Designing a small helical binder for a histone-like protein

How can a binder cover oily side chains while also satisfying the charges and backbone groups beside them? That is the problem at this site on a histone-like protein from Ackermannviridae, where helices, strands and loops present a chemically mixed surface.

The target sequence is: MKSMVKRDVNIAITPHIELITQMILDAVEVVEFRRGKSKTDFLRRDDAIYHRFLRQTGHSTALKHILSKQFLEETGLEVIAMFAKEQTIKLTLNREEVGMNNAFTTFQFEKGDVLIGRNPKVLIVSDSLHDPAYQSKVWSIIQNNPGLQTSLTLVVFLG

The starting binder, 64 residues long, is: QRSRRTRRRLERQLRRLLASYRRQARRFRRGPGSDDARYYWLRFFKSYFDKFSAIFEELQRLAS

Computed backbone of the complex, before any changes:
């Protein structure tokens, strides 16, 4: 069991999960409307979301929820995640708890076929909110991958 | 004890902000919706993202 202080802060997780879930759903709807209205097929940097997760008390729990099979079943939104390092994935996520294998390193996005069997609508980029160079690299990866351009509606840069 | 009081205050603020967000989102959805109103949704989200992020940062400091 975690300490009493950490347990008390973890009670705030439910509002955070509810918030981020609703905000992702609304953002997808707005971006789809804007792209349909503008008759554009490409993903725009201006449509990305930049959000600060609660790192020490609940960010892994909220992130695990968004990446979970339950989230996909409840929302219909298939999510894929990008992390800078594989060790961070292992420390942040337990794939058995999440019930899906949808988190990959930046290197795997560049070199691998992360989209096999997938049609993600949402990309979550971990630890990227305050790193403009990394954000630019992510956009370059997307531009060089027609599958991502076709499948993605929303990119979320997390801090 | 002070840490618990501060945490409860921040949680109340978060719940109020979430309720406000949900109310505004319902208004955008229920209205006939002008094209301008729909284009404003991302600015709407940014304002709420900033406010939520500030509360989460305070909760993070409290947990440190």
């Amino acid at each position: 069991m975690k300490s009493m202080v950490k347990r008390d802060v973890n009670i705030a997780i439910t509002p955070h999960i509810e918030l981020i879930t609703q905000m992702i759903l609304d953002a997808v709807e707005v971006v789809e409307f804007r792209r349909g209205k503008s008759k554009t097929d490409f993903l725009r940097r201006d449509d990305a979301i930049y959000h600060r997760f609660l790192r020490q008390t609940g960010h892994s729990t909220a992130l695990k929820h968004i990446l979970s099979k339950q989230f996909l079943e409840e929302t219909g939104l298939e999510v894929i995640a990008m992390f800078a390092k594989e060790q961070t994935i292992k420390l942040t996520l337990n794939r058995e708890e999440v019930g899906m294998n949808n988190a990959f390193t930046t290197f795997q996005f560049e070199k691998g076929d992360v989209l096999i069997g997938r049609n993600p609508k949402v990309l979550i980029v971990s630890d990227s909110l305050h790193d403009p160079a990394y954000q630019s690299k992510v956009w370059s990866i997307i531009q060089n991958n027609p599958g991502l351009q076709t499948s993605l509606t929303l990119v979320v840069f997390l801090g | 004890q002070r840490s618990r009081r501060t945490r409860r205050r921040l949680e109340r603020q978060l719940r109020r902000l979430l309720a406000s967000y949900r109310r505004q989102a319902r208004r955008f959805r229920r209205g006939p919706g002008s094209d301008d109103a729909r284009y404003y949704w991302l600015r709407f989200f940014k304002s709420y993202f900033d406010k939520f992020s500030a509360i989460f940062e305070e909760l993070q400091r409290l947990a440190s």

All structures and outcomes here come from computed models assessed at the interface, not from measurements. Each variant is built from and compared with the reference, the best design so far. Mutations are always in the binder, and the target's residues are marked as such.

What happens with R to Y at position 22, F to I at position 45 and Q to D at position 60? Predicted binding is greatly improved, making this variant the reference. The start has no reliable placement, but now Y22 rests on target L19 and I45 on target D26 and A27. D60 forms a salt bridge with target R52 and a hydrogen bond to the backbone of target R55. No single mutation can take the credit.

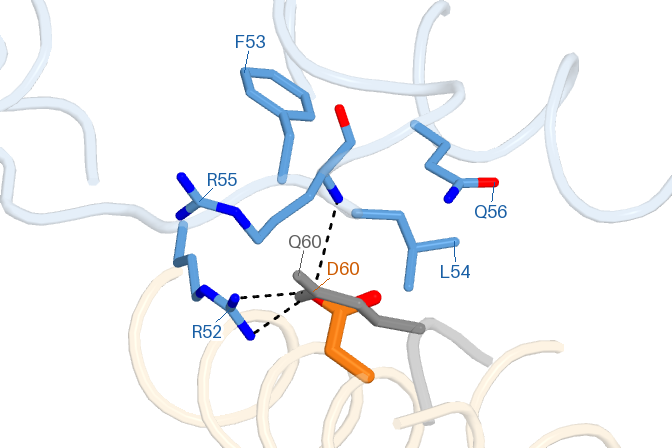
Q to D at position 60 near target R52, L54 and R55, with the old side chain gray, the new one orange and target residues blue. Dashes in these pictures mark polar contacts in a single prediction; a bond that most other predictions lack is treated as absent in the text.

What about R to K at position 29, R to M at 38, L to W at 42 and F to N at 56? These improve predicted binding and are carried forward. Where leucine touched target A27 and V31, the larger W42 also reaches target V30, D47, I49 and L154 and hydrogen-bonds to target D46. N56 trades some packing for a hydrogen bond to the target's R52 backbone. Either may help, while K29 and M38 keep their predecessors' partners.

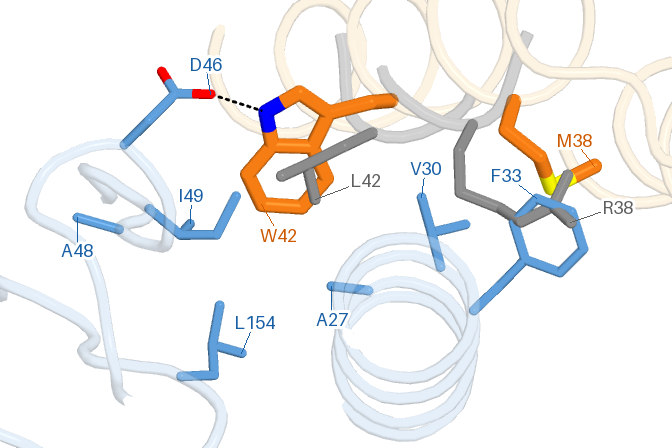
L to W at position 42 and R to M at 38, near target V30, F33 and I49.

How does the binder fare with L to A at position 17, D to I at 35, E to R at 57 and L to M at 59? Predicted binding is reduced. Alanine falls short of target L19, I35 loses the salt bridge to target K37, and R57 puts a positive charge beside target R52. Poorer charge pairing plausibly contributes.

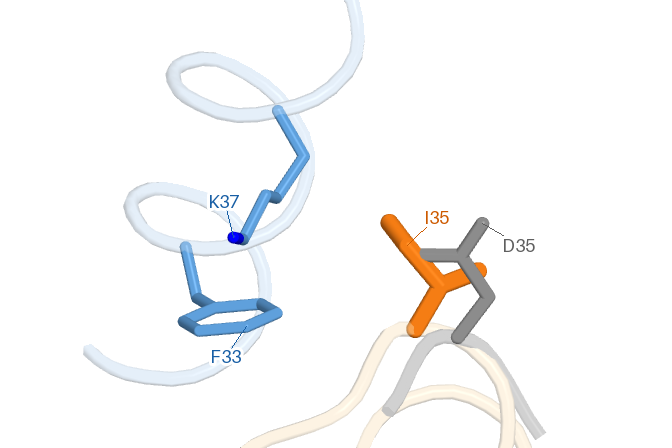
D to I at position 35, near target F33 and K37.

What follows from L to F at positions 17 and 59, F to Y at 49 and E to W at 57? The set reduces predicted binding. All four keep their packing partners, so the cause is unclear. Position 49 does exchange its backbone hydrogen bond with target H51 for bonds to the backbone of target M23 and I24.

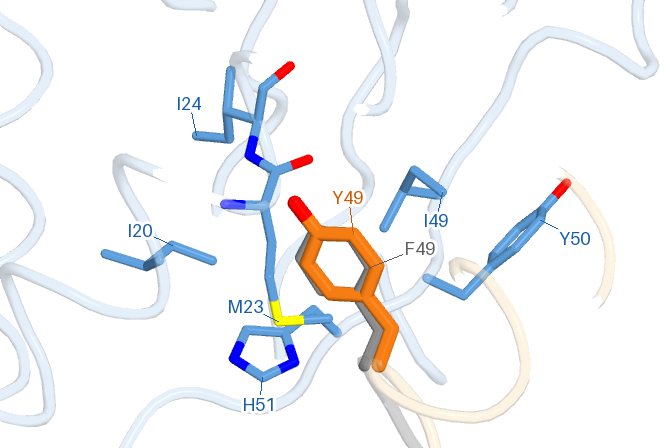
F to Y at position 49, near target M23, I24 and H51.

And K to R at position 29, F to M at 49 and D to G at 60? Predicted binding is sharply reduced. R29 keeps its salt bridge, but M49 loses the hydrogen bond to target H51. Glycine, lacking a side chain, gives up the links to target R52 and R55, which probably loosens the end of the binder's second helix.

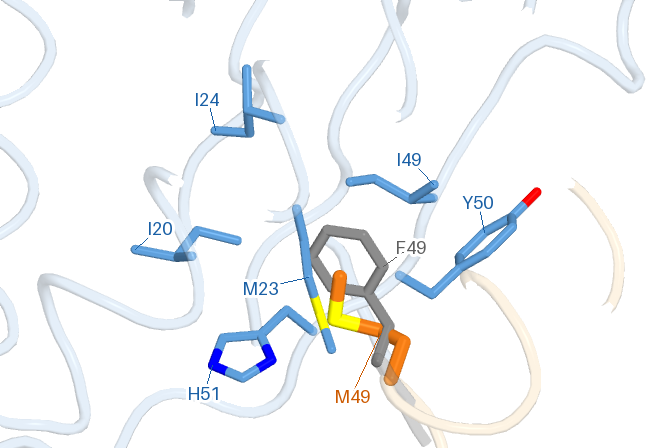
F to M at position 49, near target I20, M23 and H51.

What comes of Y to F at position 21, Y to M at 22 and F to H at 49? Predicted binding is greatly reduced, and the binder has no dependable placement. The tyrosines had hydrogen-bonded to target D26 and E18, while F49 lay against target I20, M23 and I49. Removing those hydroxyls or putting a polar ring in that oily patch could be responsible.

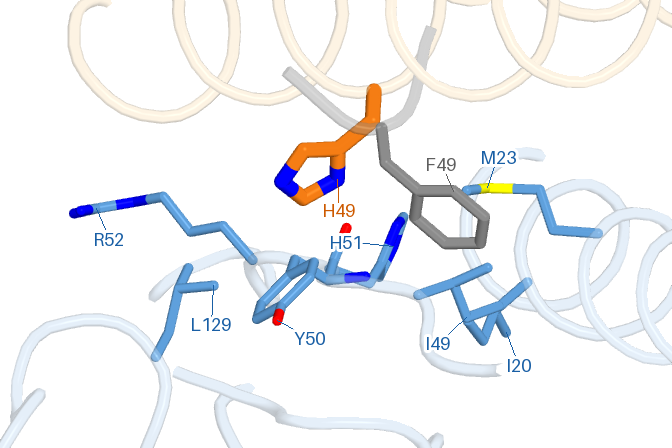
F to H at position 49, with target I20, M23 and I49.

How do W to M at position 42, S to V at 53 and D to L at 60 perform? They strongly reduce predicted binding, and the binder shifts. M42 retains only target A27 and I49. The nonpolar V53 and L60 lose the polar links to target H51, R52 and R55, suggesting a weaker hold along the second helix.

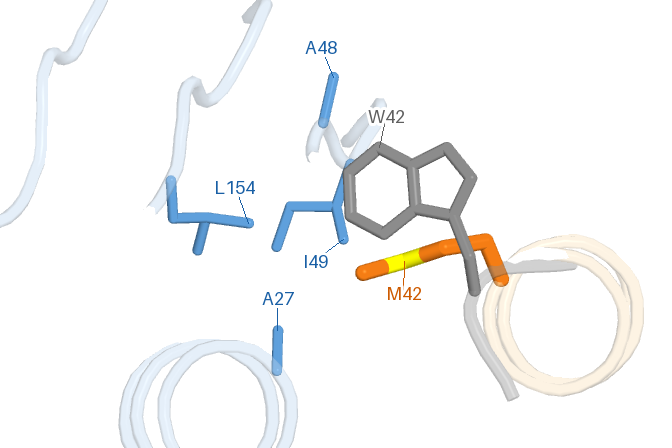
W to M at position 42 near target A27 and I49, with the old binder laid onto the new pose.

What is the effect of A to D at position 25, K to R at 29, F to L at 49 and F to W at 52? Predicted binding is much reduced. D25 probably repels target D26, which also loses its salt bridge to position 29. L49 gives up target I20 and the hydrogen bond to target H51, although W52 gains one to target H16.

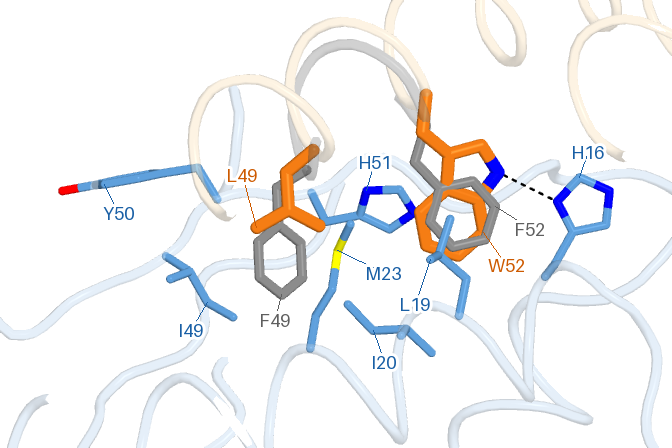
F to L at position 49 and F to W at 52, near target H16, I20 and H51.

What about L to N at position 18, Y to F at 21, K to R at 29 and D to T at 50? Predicted binding is severely reduced, leaving no trustworthy arrangement. L18 had covered target P15 and L19, a task that likely suits polar asparagine poorly, and F21 lacks the hydroxyl that bonded to target D26.

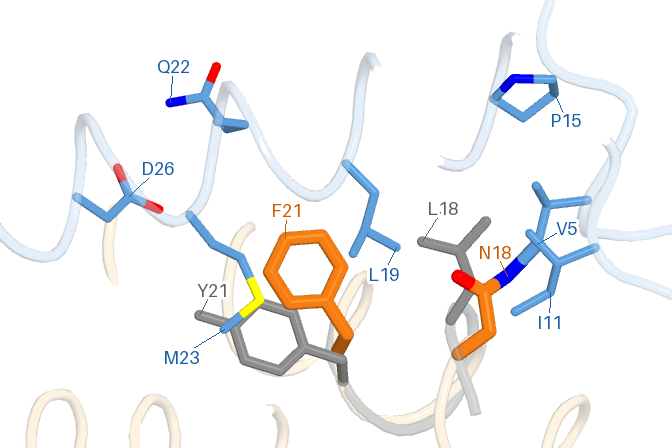
Y to F at position 21 and L to N at 18, with target P15, L19 and D26.

Where do L to V at position 18, Y to L at 22, Y to F at 48 and F to Y at 52 lead? To greatly reduced predicted binding. The shorter V18 touches only target L19, and L22 lets go of target E18 and Q22. Y52 hydrogen-bonds to target H16 but leaves target L19, I20 and M23. Closer contact between F48 and target M23 apparently cannot compensate.

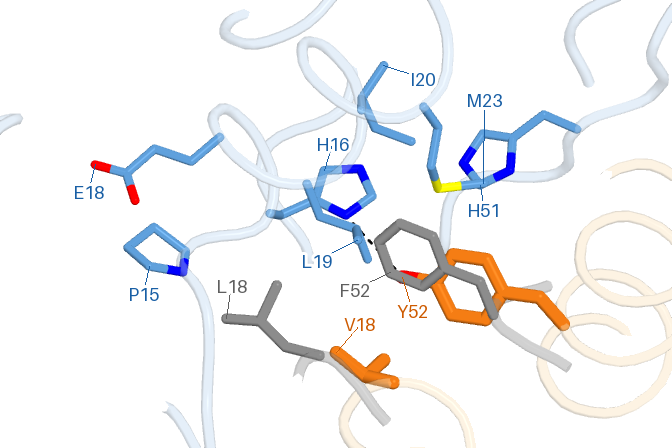
F to Y at position 52 and L to V at 18, near target P15, H16 and L19.

What happens with Y to R at position 21, K to E at 29 and E to A at 57? The result is a large reduction in predicted binding. R21 gains a salt bridge to target D26 as position 29 loses one. The tyrosine's packing against target L19 and M23 also disappears, so charge pairing may be an incomplete substitute for the ring.

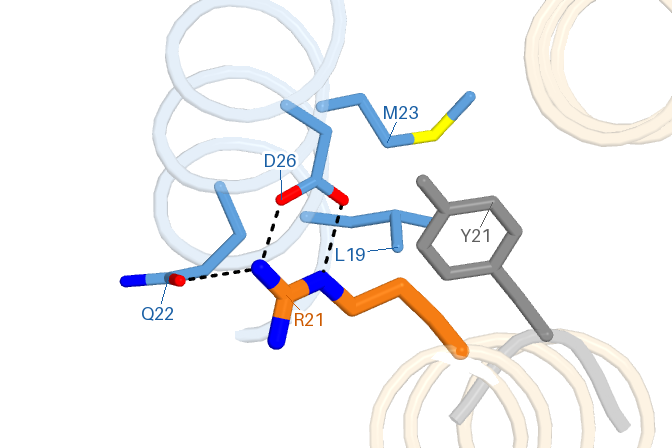
Y to R at position 21, near target L19, Q22, M23 and D26.

And L to S at position 18, Y to K at 21 and G to V at 33, in the binder's loop? Predicted binding is strongly reduced. K21 takes over the salt bridge to target D26 from K29 but leaves target L19, which the small S18 only grazes. Uncovering that leucine is a plausible cost, while position 33 stays peripheral.

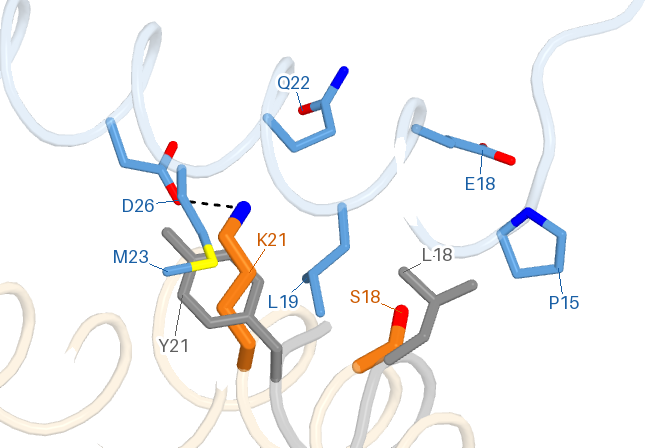
Y to K at position 21 and L to S at 18, near target P15, L19 and D26.

What does M to Q at position 38 do alone? Predicted binding is essentially unchanged, and the reference keeps methionine. Both side chains lie against target F33, suggesting that this spot tolerates a polar group of similar length.

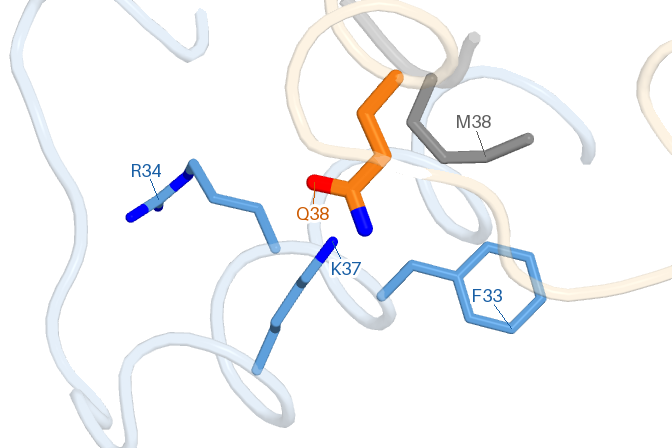
M to Q at position 38, near target F33, R34 and K37.

How about F to M at position 52? This reduces predicted binding. Methionine still touches target H16, L19, I20 and M23 on the helix but loses target H51 on the strand. That loss, or its greater flexibility, may explain the result.

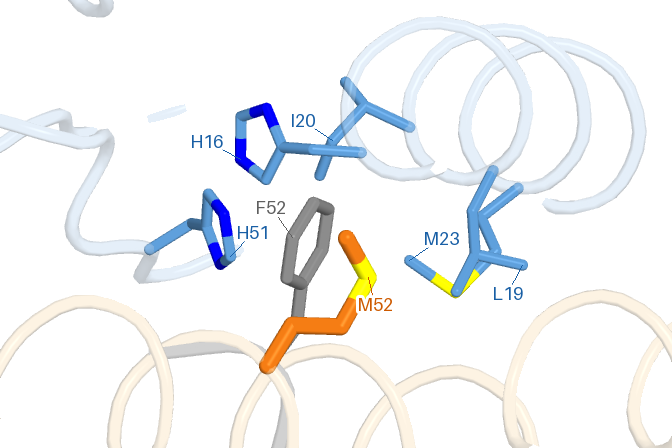
F to M at position 52, near target H16, L19 and H51.

And F to L at position 52? Predicted binding is improved, and this variant becomes the reference. Leucine keeps target H16, L19 and H51 while giving up target I20 and M23. Elsewhere, F49 gains target I24, W42 gains target A48 and M38 gains target V30. A compact, branched side chain may let the helix settle more closely.

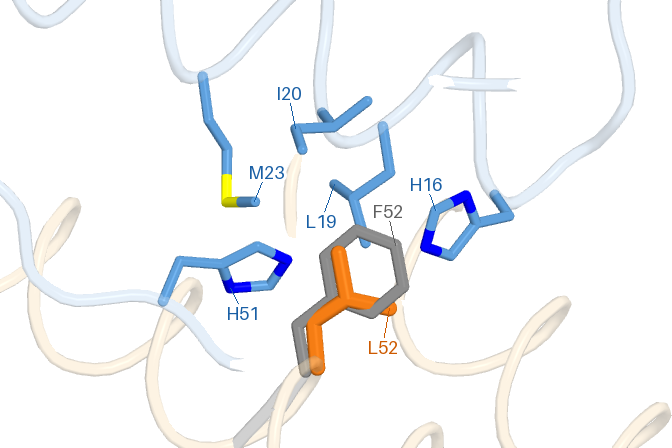
F to L at position 52, near target H16, L19 and H51.

What follows from W to F at position 42, K to W at 46, E to I at 57 and D to Q at 60? Predicted binding is reduced. F42 holds only target V30 and V31, though W46 takes over target A27, A48 and I49. Neutral Q60 loses the salt bridge to target R52 and the hydrogen bonds to the target's loop, possibly adding to the cost.

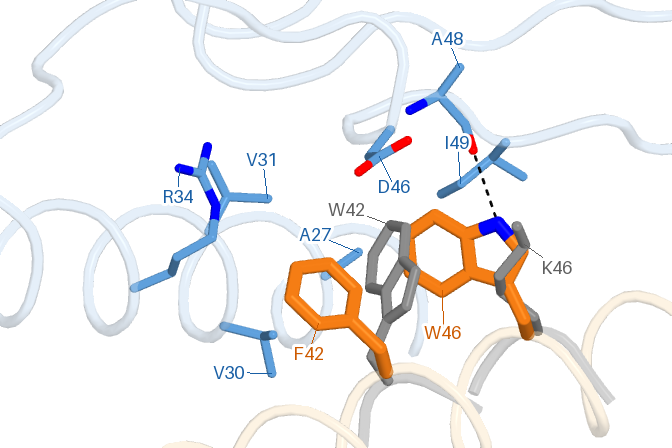
W to F at position 42 and K to W at 46, near target A27, V30 and I49.

How do G to Q at position 33, D to Y at 35, L to H at 52 and N to W at 56 fare? Together they greatly reduce predicted binding. Y35 cannot form the salt bridge to target K37. H52 hydrogen-bonds to target H51 but leaves target H16 and L19, and W56 swaps hydrogen bonds with target H16 and R52 for one to the target's F53 backbone. Their individual effects cannot be separated.

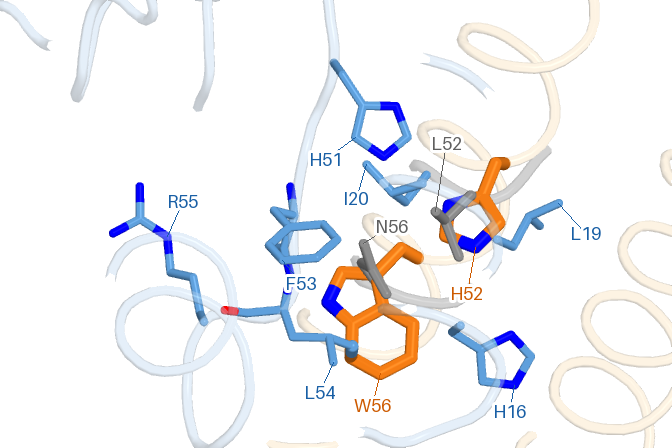
L to H at position 52 and N to W at 56, near target H16, H51 and F53.

What comes of L to F at position 17, Y to M at 21, G to P at 33 and L to K at 52? Predicted binding is heavily reduced, with no reliable placement. L17, Y21 and L52 had all touched target L19. Adding a charge to that cluster and removing the hydroxyl that reached target D26 are possible causes.

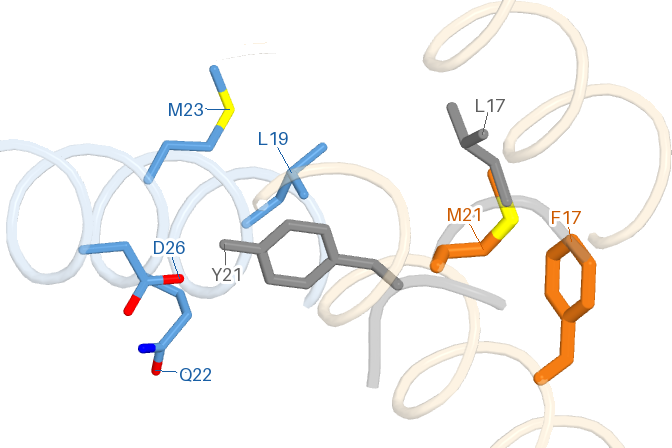
Y to M at position 21 and L to F at 17, with target L19, M23 and D26.

The best design overall combines the first two variants' mutations with F to L at position 52. Its predicted binding is greatly improved over the start, and its interface is modelled with confidence.

Its sequence is: QRSRRTRRRLERQLRRLLASYYRQARRFKRGPGSDDAMYYWWRFIKSYFDKLSAINEELDRLAS

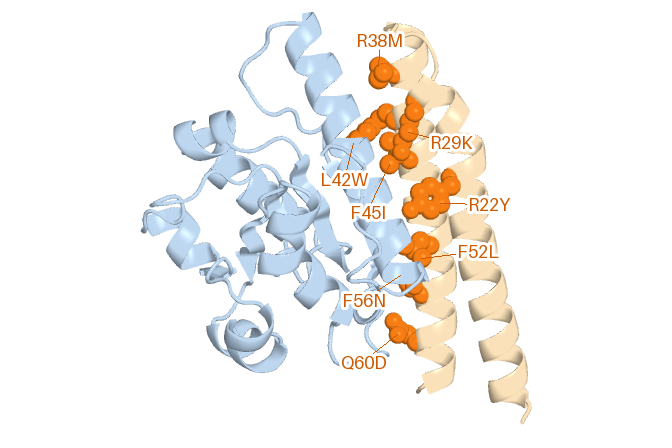
The final complex, with the target pale blue, the binder pale orange and side chains that differ from the start as orange spheres.

What does this target want from a binder? Most mutations come in groups, so most preferences are inferred. On the binder's first helix, the predictions favor leucines at 17 and 18 over target L19, tyrosines at 21 and 22 that both pack and hydrogen-bond to target D26 and E18, and a positive charge at 29. On the second, they favor a broad tryptophan at 42, phenylalanine at 49 and compact leucine at 52, each touching both helix and strand of the target. Small polar residues at 53 and 56 meet the target's backbone, and aspartates at 35 and 60 pair with target K37 and R52, while position 38 accepts methionine or glutamine.

The predictions argue against shrinking positions 18 or 42, removing the tyrosine hydroxyls at 21 and 22, placing polar groups at 49 or 52, neutralizing position 60, or setting like charges beside target D26 and R52.